# Recognition of a Pseudomonas AraC family regulator by a minibinder

The target is a transcriptional regulator of the AraC family from Pseudomonas, possibly a single domain of the full protein. Its site was a mostly helical surface with an adjoining loop, where leucines lay among charged and polar side chains.

Target sequence: MAYPQQTVALAPASEPRKNTTGGLSPQRERQIKQLILDRLGESLEVAELARACALSRSHFSRAFKCSTGLSPQDWIRAQRLARAKLLIQHTDLSLTQISLECGFCDQAHFCHMFTRSEGINPFAWRCRVMDKPKNTAAQPAVF

Starting binder, 86 residues: PSSSSVDQYLRALKRLIKFFRKVKRRARGPDTSIAREVEKYIRQLFKKVKKAKGKKKPSKRDTAELKALFRKVIRALMRFIVFSQQ

Predicted structure:
Amino acid sequence: MAYPQQTVALAPASEPRKNTTGGLSPQRERQIKQLILDRLGESLEVAELARACALSRSHFSRAFKCSTGLSPQDWIRAQRLARAKLLIQHTDLSLTQISLECGFCDQAHFCHMFTRSEGINPFAWRCRVMDKPKNTAAQPAVF
Amino acid sequence: PSSSSVDQYLRALKRLIKFFRKVKRRARGPDTSIAREVEKYIRQLFKKVKKAKGKKKPSKRDTAELKALFRKVIRALMRFIVFSQQ
Repeated sequence: MAYPQQTVALAPASEPRKNTTGGLSPQRERQIKQLILDRLGESLEVAELARACALSRSHFSRAFKCSTGLSPQDWIRAQRLARAKLLIQHTDLSLTQISLECGFCDQAHFCHMFTRSEGINPFAWRCRVMDKPKNTAAQPAVF
Repeated sequence: PSSSSVDQYLRALKRLIKFFRKVKRRARGPDTSIAREVEKYIRQLFKKVKKAKGKKKPSKRDTAELKALFRKVIRALMRFIVFSQQ
């Protein structure tokens, strides 16, 4: 019975464990985040992101969550809502225009997702921001 | 297309530039290439807005080009925010 002694006892722990558990490399993670951010205003499917990594959809979703703490769909939604807050605070665009610019399929879906995230609908949120001019740098997306 | 649409994007651009400058100033070690990209698109957008305001009746194409450039600014700004705060 001849086990290579170092192979078993020294199973690679010299690097962050997320690299050994199938997470995305830092370089790949940045590339995928950049791709998502560049296409937030468009229809964007997880399968497209997985193909960009040459991974199956399920493998990509696990690796992305391992690296970022969020599923790809949750991360995309978080960025769309962060963009929506920036546009509400810094533009005169209608909520219909903002939902479209952020990649939501319609305003009703946008309002629903925004309300779940912020606790109030985006119209009320805009009114509150306009009545009390708040610096968006004080409440930028924490993502 | 109307001049009110061009004015809306101009006001949006001016406010986004103020916001970008605050974020750039407070971020430590930001990716300077992303910041230069934001500055580039801001300059291009100002040029397009200035050209469109020089026309009595901006065309649908002028408005579409302005919107496309505005989206480039927003995309680059989002990348700057996400990557400069990591």

All structures and effects on binding described here came from computational prediction, not from experiment.

The binder's first helix lay against target residues Leu86 to Leu93. Its third helix ran from target Leu87 and Glu101, past Arg83 and Leu37, to Arg30. Each step mutated the best binder so far, called the reference.

## The face of the third helix

Step 1 made F83Y, and predicted affinity fell sharply. Binder Phe83 had rested against target Arg30, Lys33, Gln34 and Leu37, whereas tyrosine touched only Arg30. The salt bridge from binder Asp31 to Arg30 also disappeared. The added hydroxyl probably kept the ring from settling onto the carbon-rich parts of these side chains.

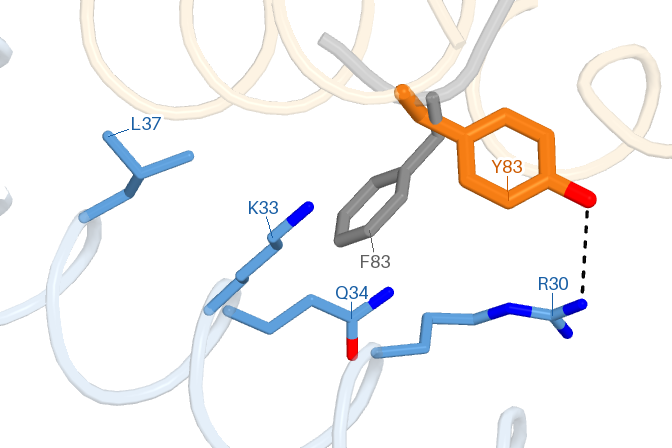
F83Y beside target Arg30, Lys33, Gln34 and Leu37, with the old side chain gray, the new one orange and target residues blue. In every panel, a dashed line is a polar contact in that particular model; the text follows the consensus of the predictions, so the two can differ.

I74K, in step 2, brought a large fall in predicted affinity. Binder Ile74 had packed against target Arg83 and Leu87, but the lysine variant could not be placed reliably. Burying a positive charge between a leucine and an arginine was likely costly.

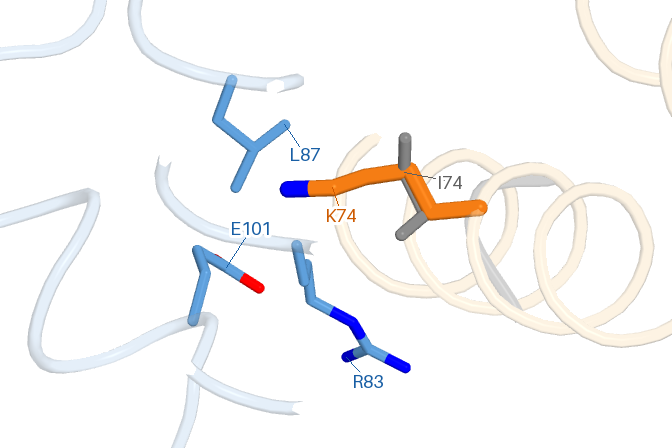
I74K laid onto the earlier design's pose, near target Arg83, Leu87 and Glu101.

With M78Y in step 3, predicted affinity fell. Binder Met78 had touched target Leu37 and Arg83. Tyrosine kept both, reached Leu40 and Ala82, and hydrogen-bonded to Gln79, including its backbone. These gains did not explain the result, though a rigid ring may have fitted less comfortably than flexible methionine.

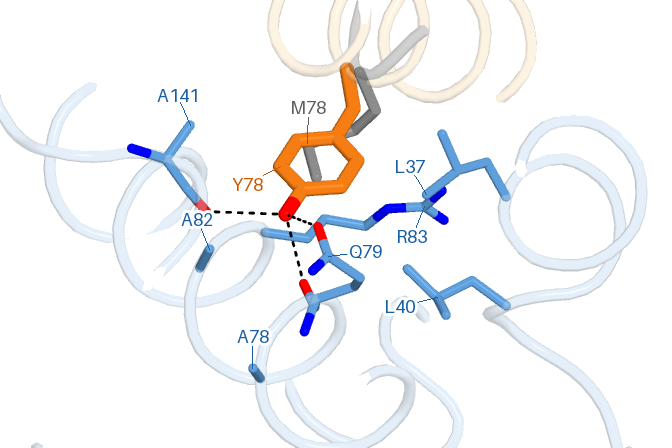
M78Y among target Leu37, Leu40, Gln79, Ala82 and Arg83.

Step 4 combined F70H with F83Y, and predicted affinity dropped steeply. Binder Phe70 had covered target Leu87, and Phe83 the patch around Leu37. With both rings more polar, no dependable binding geometry emerged. F83Y had been damaging alone, so the histidine's share was unclear.

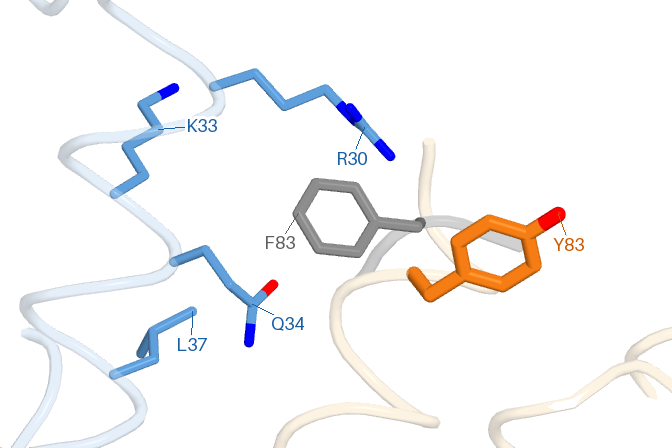
F83Y, from the double mutant, with target Arg30, Lys33, Gln34 and Leu37.

## The target's 86–93 stretch and its neighbors

Y9L and A12Y, paired in step 5, lowered predicted affinity greatly. Binder Tyr9 had made no steady target contact, while Ala12 sat against target Thr91. The variant's position was uncertain. Tyrosine may have been too bulky at 12, or losing Tyr9 may have disturbed the binder's fold.

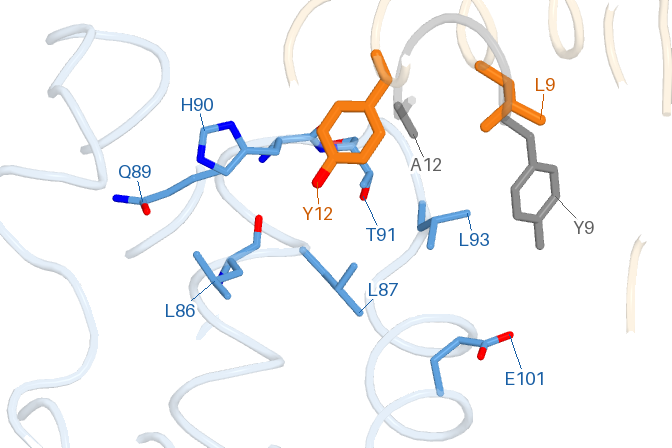
A12Y and Y9L laid onto the earlier design's pose, near target Leu87, His90, Thr91 and Leu93.

Step 6 tried I74Y, and predicted affinity fell. Like isoleucine, the tyrosine packed on target Arg83 and Leu87, and it added a hydrogen bond to Glu101. Together with the lysine result, this suggested that a compact nonpolar group suited the position better than a long one with a polar tip.

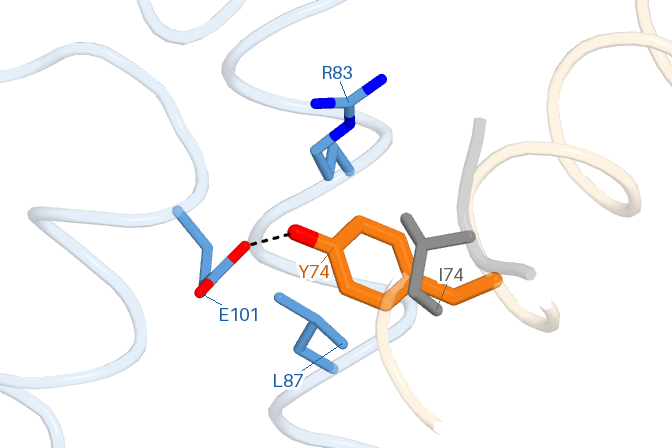
I74Y with target Arg83, Leu87 and Glu101.

After A12E in step 7, predicted affinity was essentially unchanged, and alanine stayed. Glutamate kept the contact with target Thr91 and added His90, but brought its negative charge close to Asp92. Elsewhere, binder Arg71 reached target Leu93 and binder Arg75 paired with Glu101, while binder Arg79 left Leu37. Gains and penalties may have cancelled.

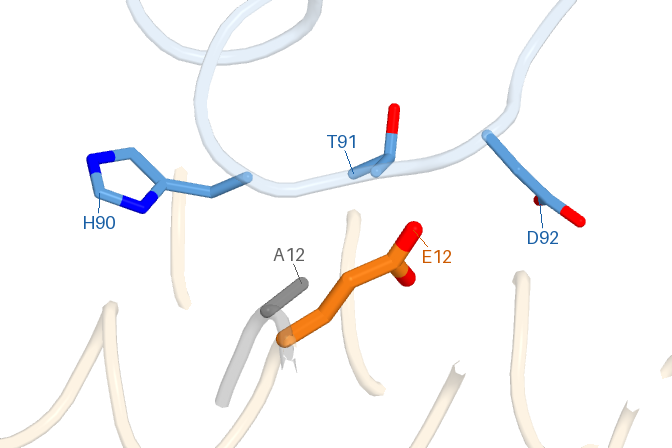
A12E near target His90, Thr91 and Asp92, with the old binder laid onto the new pose.

Step 8 joined R11K to M78F, and predicted affinity fell. Binder Arg11 had formed a salt bridge with target Asp92, whereas lysine found no steady partner despite its equal charge. Phenylalanine at 78 spread beyond target Leu37 and Arg83 to Leu40, Gln79, Ala82 and Phe143. Either the lost bridge or the ring could have been responsible.

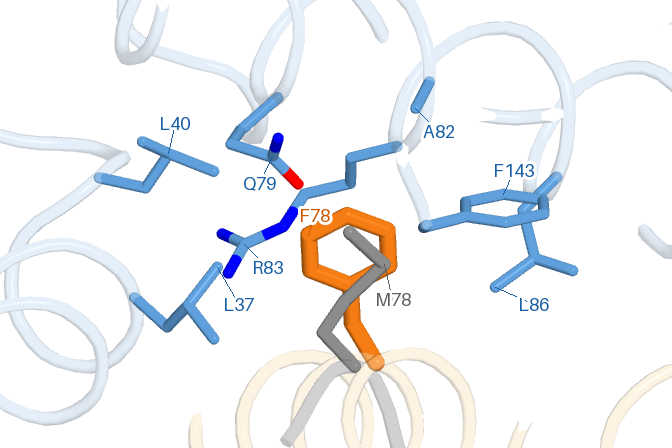
M78F among target Leu37, Leu40, Gln79, Ala82, Arg83 and Phe143.

Step 9 introduced L16F, and predicted affinity rose. Binder Leu16 had touched only target His90, while phenylalanine spanned Leu86, His90 and Thr91. The broad, flat ring probably covered surface that leucine had left incompletely packed. This variant became the reference.

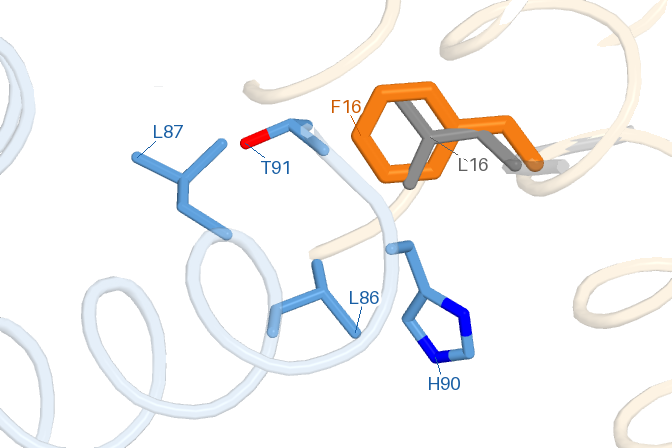
L16F against target Leu86, Leu87, His90 and Thr91.

## The central patch and its charged borders

L77F with R79M, in step 10, caused a steep fall in predicted affinity. Binder residue 77 touched target Leu86 both before and after. Methionine at 79 kept arginine's packing on target Gln34 and Leu37 but could only touch Asp38, where there had been a salt bridge. The binder shifted, and its Phe16, Asp31 and Phe70 lost target Thr91, Arg30 and Leu93, respectively. Neither mutation was tested alone.

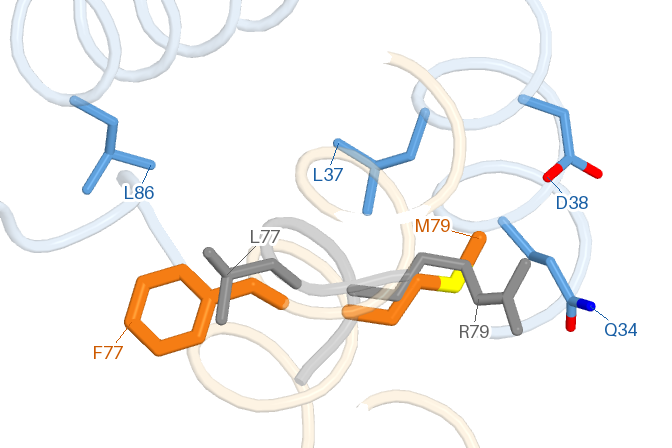
R79M and L77F with target Gln34, Leu37, Asp38 and Leu86.

In step 11, R11Y and M78W sent predicted affinity far down. The variant had no trustworthy placement on the target. Tyrosine could not reproduce binder Arg11's ion pair with target Asp92, and tryptophan put a still larger ring where Met78 had met target Arg83. Both were plausible causes.

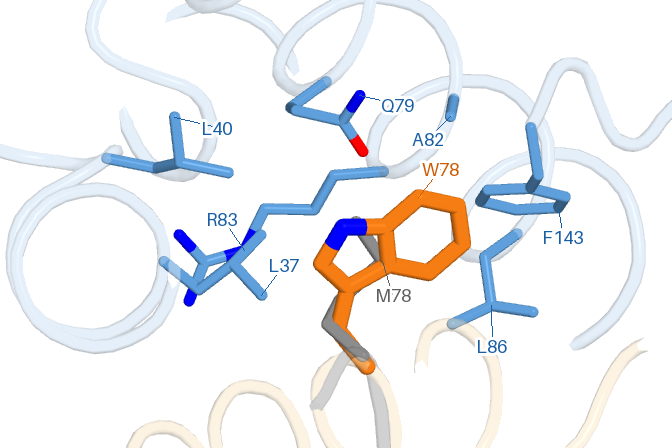
M78W laid onto the earlier design's pose, among target Leu37, Leu40, Gln79, Arg83 and Leu86.

Step 12 paired F19H with M78I, and predicted affinity fell heavily. Binder Phe19 had covered target Leu86 and His90, but histidine kept only His90. Isoleucine at 78 touched target Arg83 and Leu87 instead of Leu37 and Arg83. The binder moved, gaining hydrogen bonds to the target backbone but losing its salt bridges to Asp92 and Arg30. A polar ring and a branched replacement for methionine may each have loosened the fit.

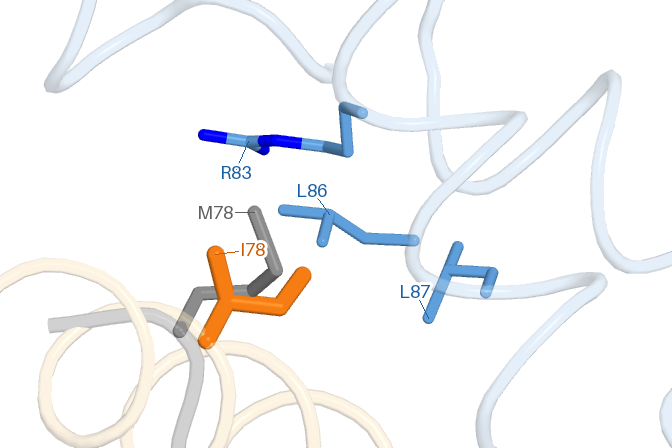
M78I near target Arg83, Leu86 and Leu87, with the old binder laid onto the new pose.

Under R71Y and Q85T, in step 13, predicted affinity fell. Tyrosine at 71 still touched target Glu101 but lacked arginine's salt bridge. Binder Gln85, in a loop, had only grazed target Phe143, and threonine made no lasting contact. The missing charge pair seemed the likelier cause, although binder Phe16 and Phe70 also lost some packing.

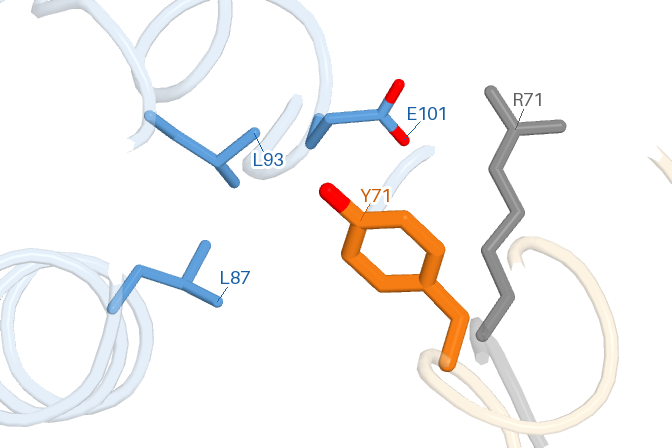
R71Y with target Leu87, Leu93 and Glu101.

## Around target Leu87 and Leu93

Step 14 made Q8M and F70H, and predicted affinity fell by a wide margin. In the reference, binder Gln8 only brushed target Asp92, and methionine packed against it. Binder Phe70 had spanned target Leu87, Thr91 and Leu93, but histidine retained only Thr91, and the binder shifted. The smaller, more polar ring was probably a poor partner for the leucines.

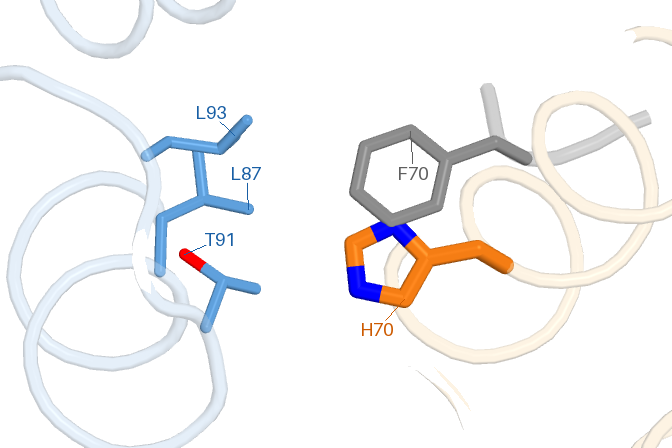
F70H beside target Leu87, Thr91 and Leu93.

Q8M was combined with I74V in step 15, and predicted affinity rose. Methionine at 8 now lay on target Leu93, a nonpolar contact that the reference's glutamine lacked. Valine at 74 kept isoleucine's contacts with target Arg83 and Leu87 using one carbon fewer. The gain could not be assigned to either mutation, and both were carried into the new reference.

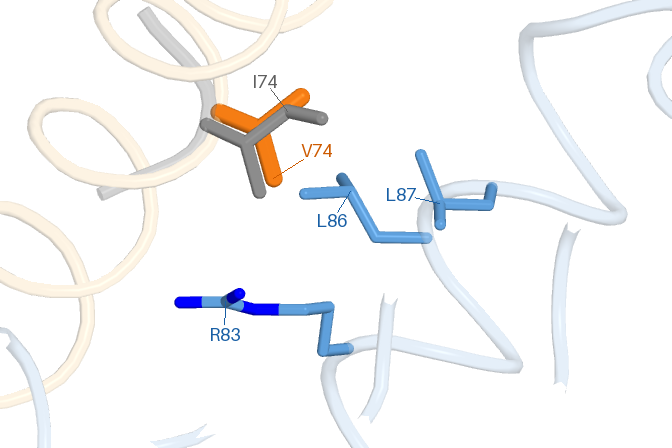
I74V against target Arg83, Leu86 and Leu87.

## The margins of the interface

R75T, in step 16, left predicted affinity about level and was not kept. Binder Arg75 had leaned on target Asp38, whereas threonine hydrogen-bonded to target Arg83. Binder Met78 also gained target Leu37 and Gln79. The position appeared to tolerate an exchange of polar partners.

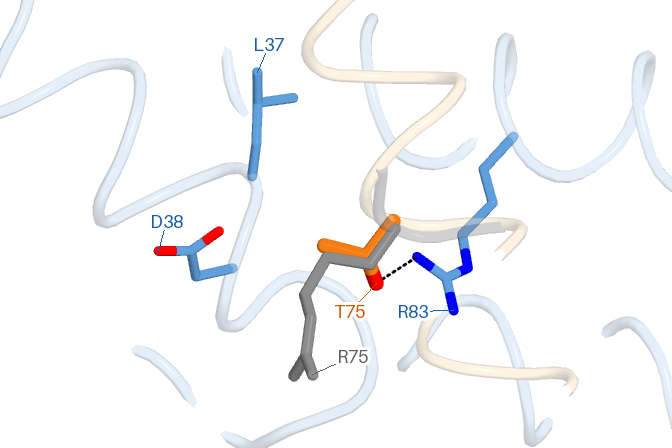
R75T near target Leu37, Asp38 and Arg83.

Step 17 brought A12L and I34E, and predicted affinity fell markedly. Leucine, like alanine, touched target Thr91. In the second helix, binder Ile34 had scarcely reached target Arg30, and glutamate formed a salt bridge with it. However, binder Asp31 lost its own bridge to Arg30, and binder Met8 and Met78 left target Leu93 and Leu86. The new ion pair apparently just replaced the old. Size alone was a doubtful explanation at 12, since glutamate had been tolerated there.

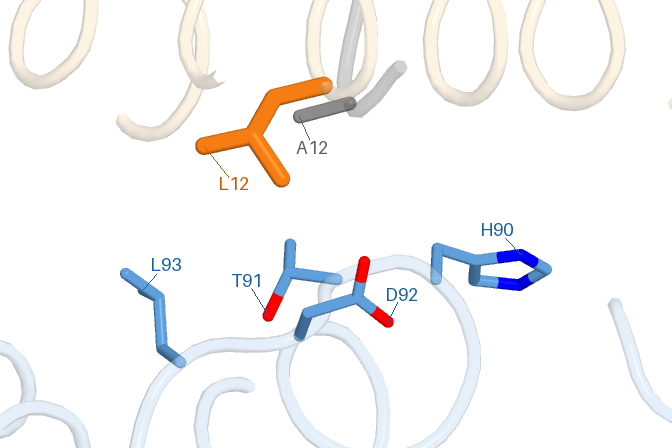
A12L with target His90, Thr91, Asp92 and Leu93.

With R15K and R79E in step 18, predicted affinity fell. Lysine at 15 kept the contact with target His90 but lost the salt bridge that arginine made with Asp92 in this reference. Glutamate at 79 still hydrogen-bonded to target Gln34 and touched Leu37, but packed less on Gln34 and put a negative charge near Asp38. Either change could have outweighed a new bridge from binder Arg75 to Asp38.

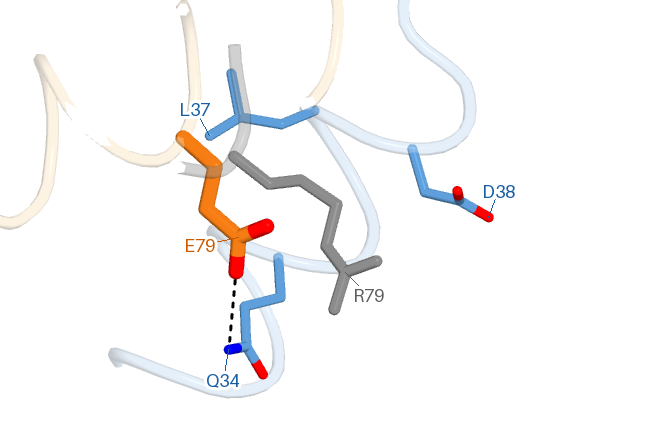
R79E near target Gln34, Leu37 and Asp38.

Step 19 tested F19L, and predicted affinity held roughly steady, so the reference stood. Leucine reproduced phenylalanine's contacts with target Leu86 and His90, although binder Met78 lost Leu86. Nonpolar bulk, rather than an aromatic ring as such, seemed sufficient here.

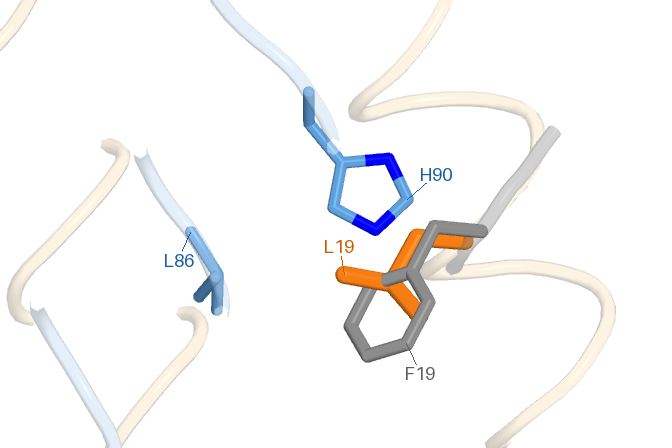
F19L against target Leu86 and His90.

## The interface as a whole

The best design was the reference from step 15, carrying Q8M, L16F and I74V. Its interface was modelled with confidence, and its predicted affinity was far above that of the starting binder.

Final sequence: PSSSSVDMYLRALKRFIKFFRKVKRRARGPDTSIAREVEKYIRQLFKKVKKAKGKKKPSKRDTAELKALFRKVVRALMRFIVFSQQ

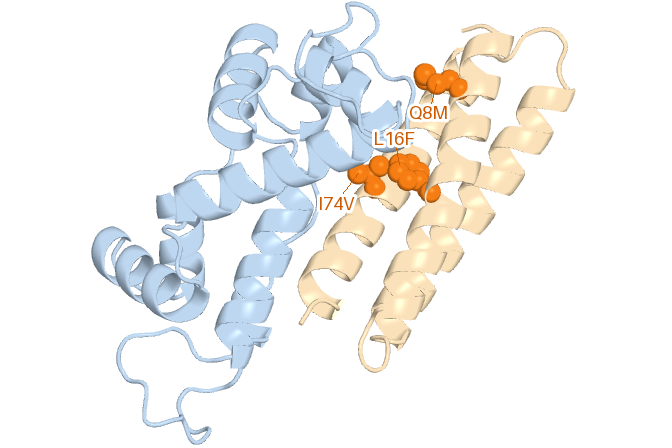
The final complex, with the target pale blue, the binder pale orange and side chains that differ from the start as orange spheres.

The predictions favored a largely nonpolar binder face. It had phenylalanine at 16 over target Leu86, His90 and Thr91, at 70 over Leu87 and Leu93, and at 83 over Arg30 to Leu37, with phenylalanine or leucine at 19. Beside target Arg83, they favored a compact aliphatic residue at 74 and flexible methionine at 78. Methionine at 8, on target Leu93, was favored in combination with Val74.

Around this face, the preferred designs kept binder Arg11 and Arg15 for target Asp92, Arg71 for Glu101, Asp31 for Arg30, and Arg79 for Gln34 and Leu37, though the evidence came from paired mutations or contacts alone. Binder position 75 accepted threonine, and 12 accepted glutamate. The predictions argued against a hydroxyl on the ring at 83, lysine or tyrosine at 74 and aromatic rings at 78, and less directly against histidine at 19 or 70. Extra hydrogen bonds or wider contact did not by themselves raise predicted affinity.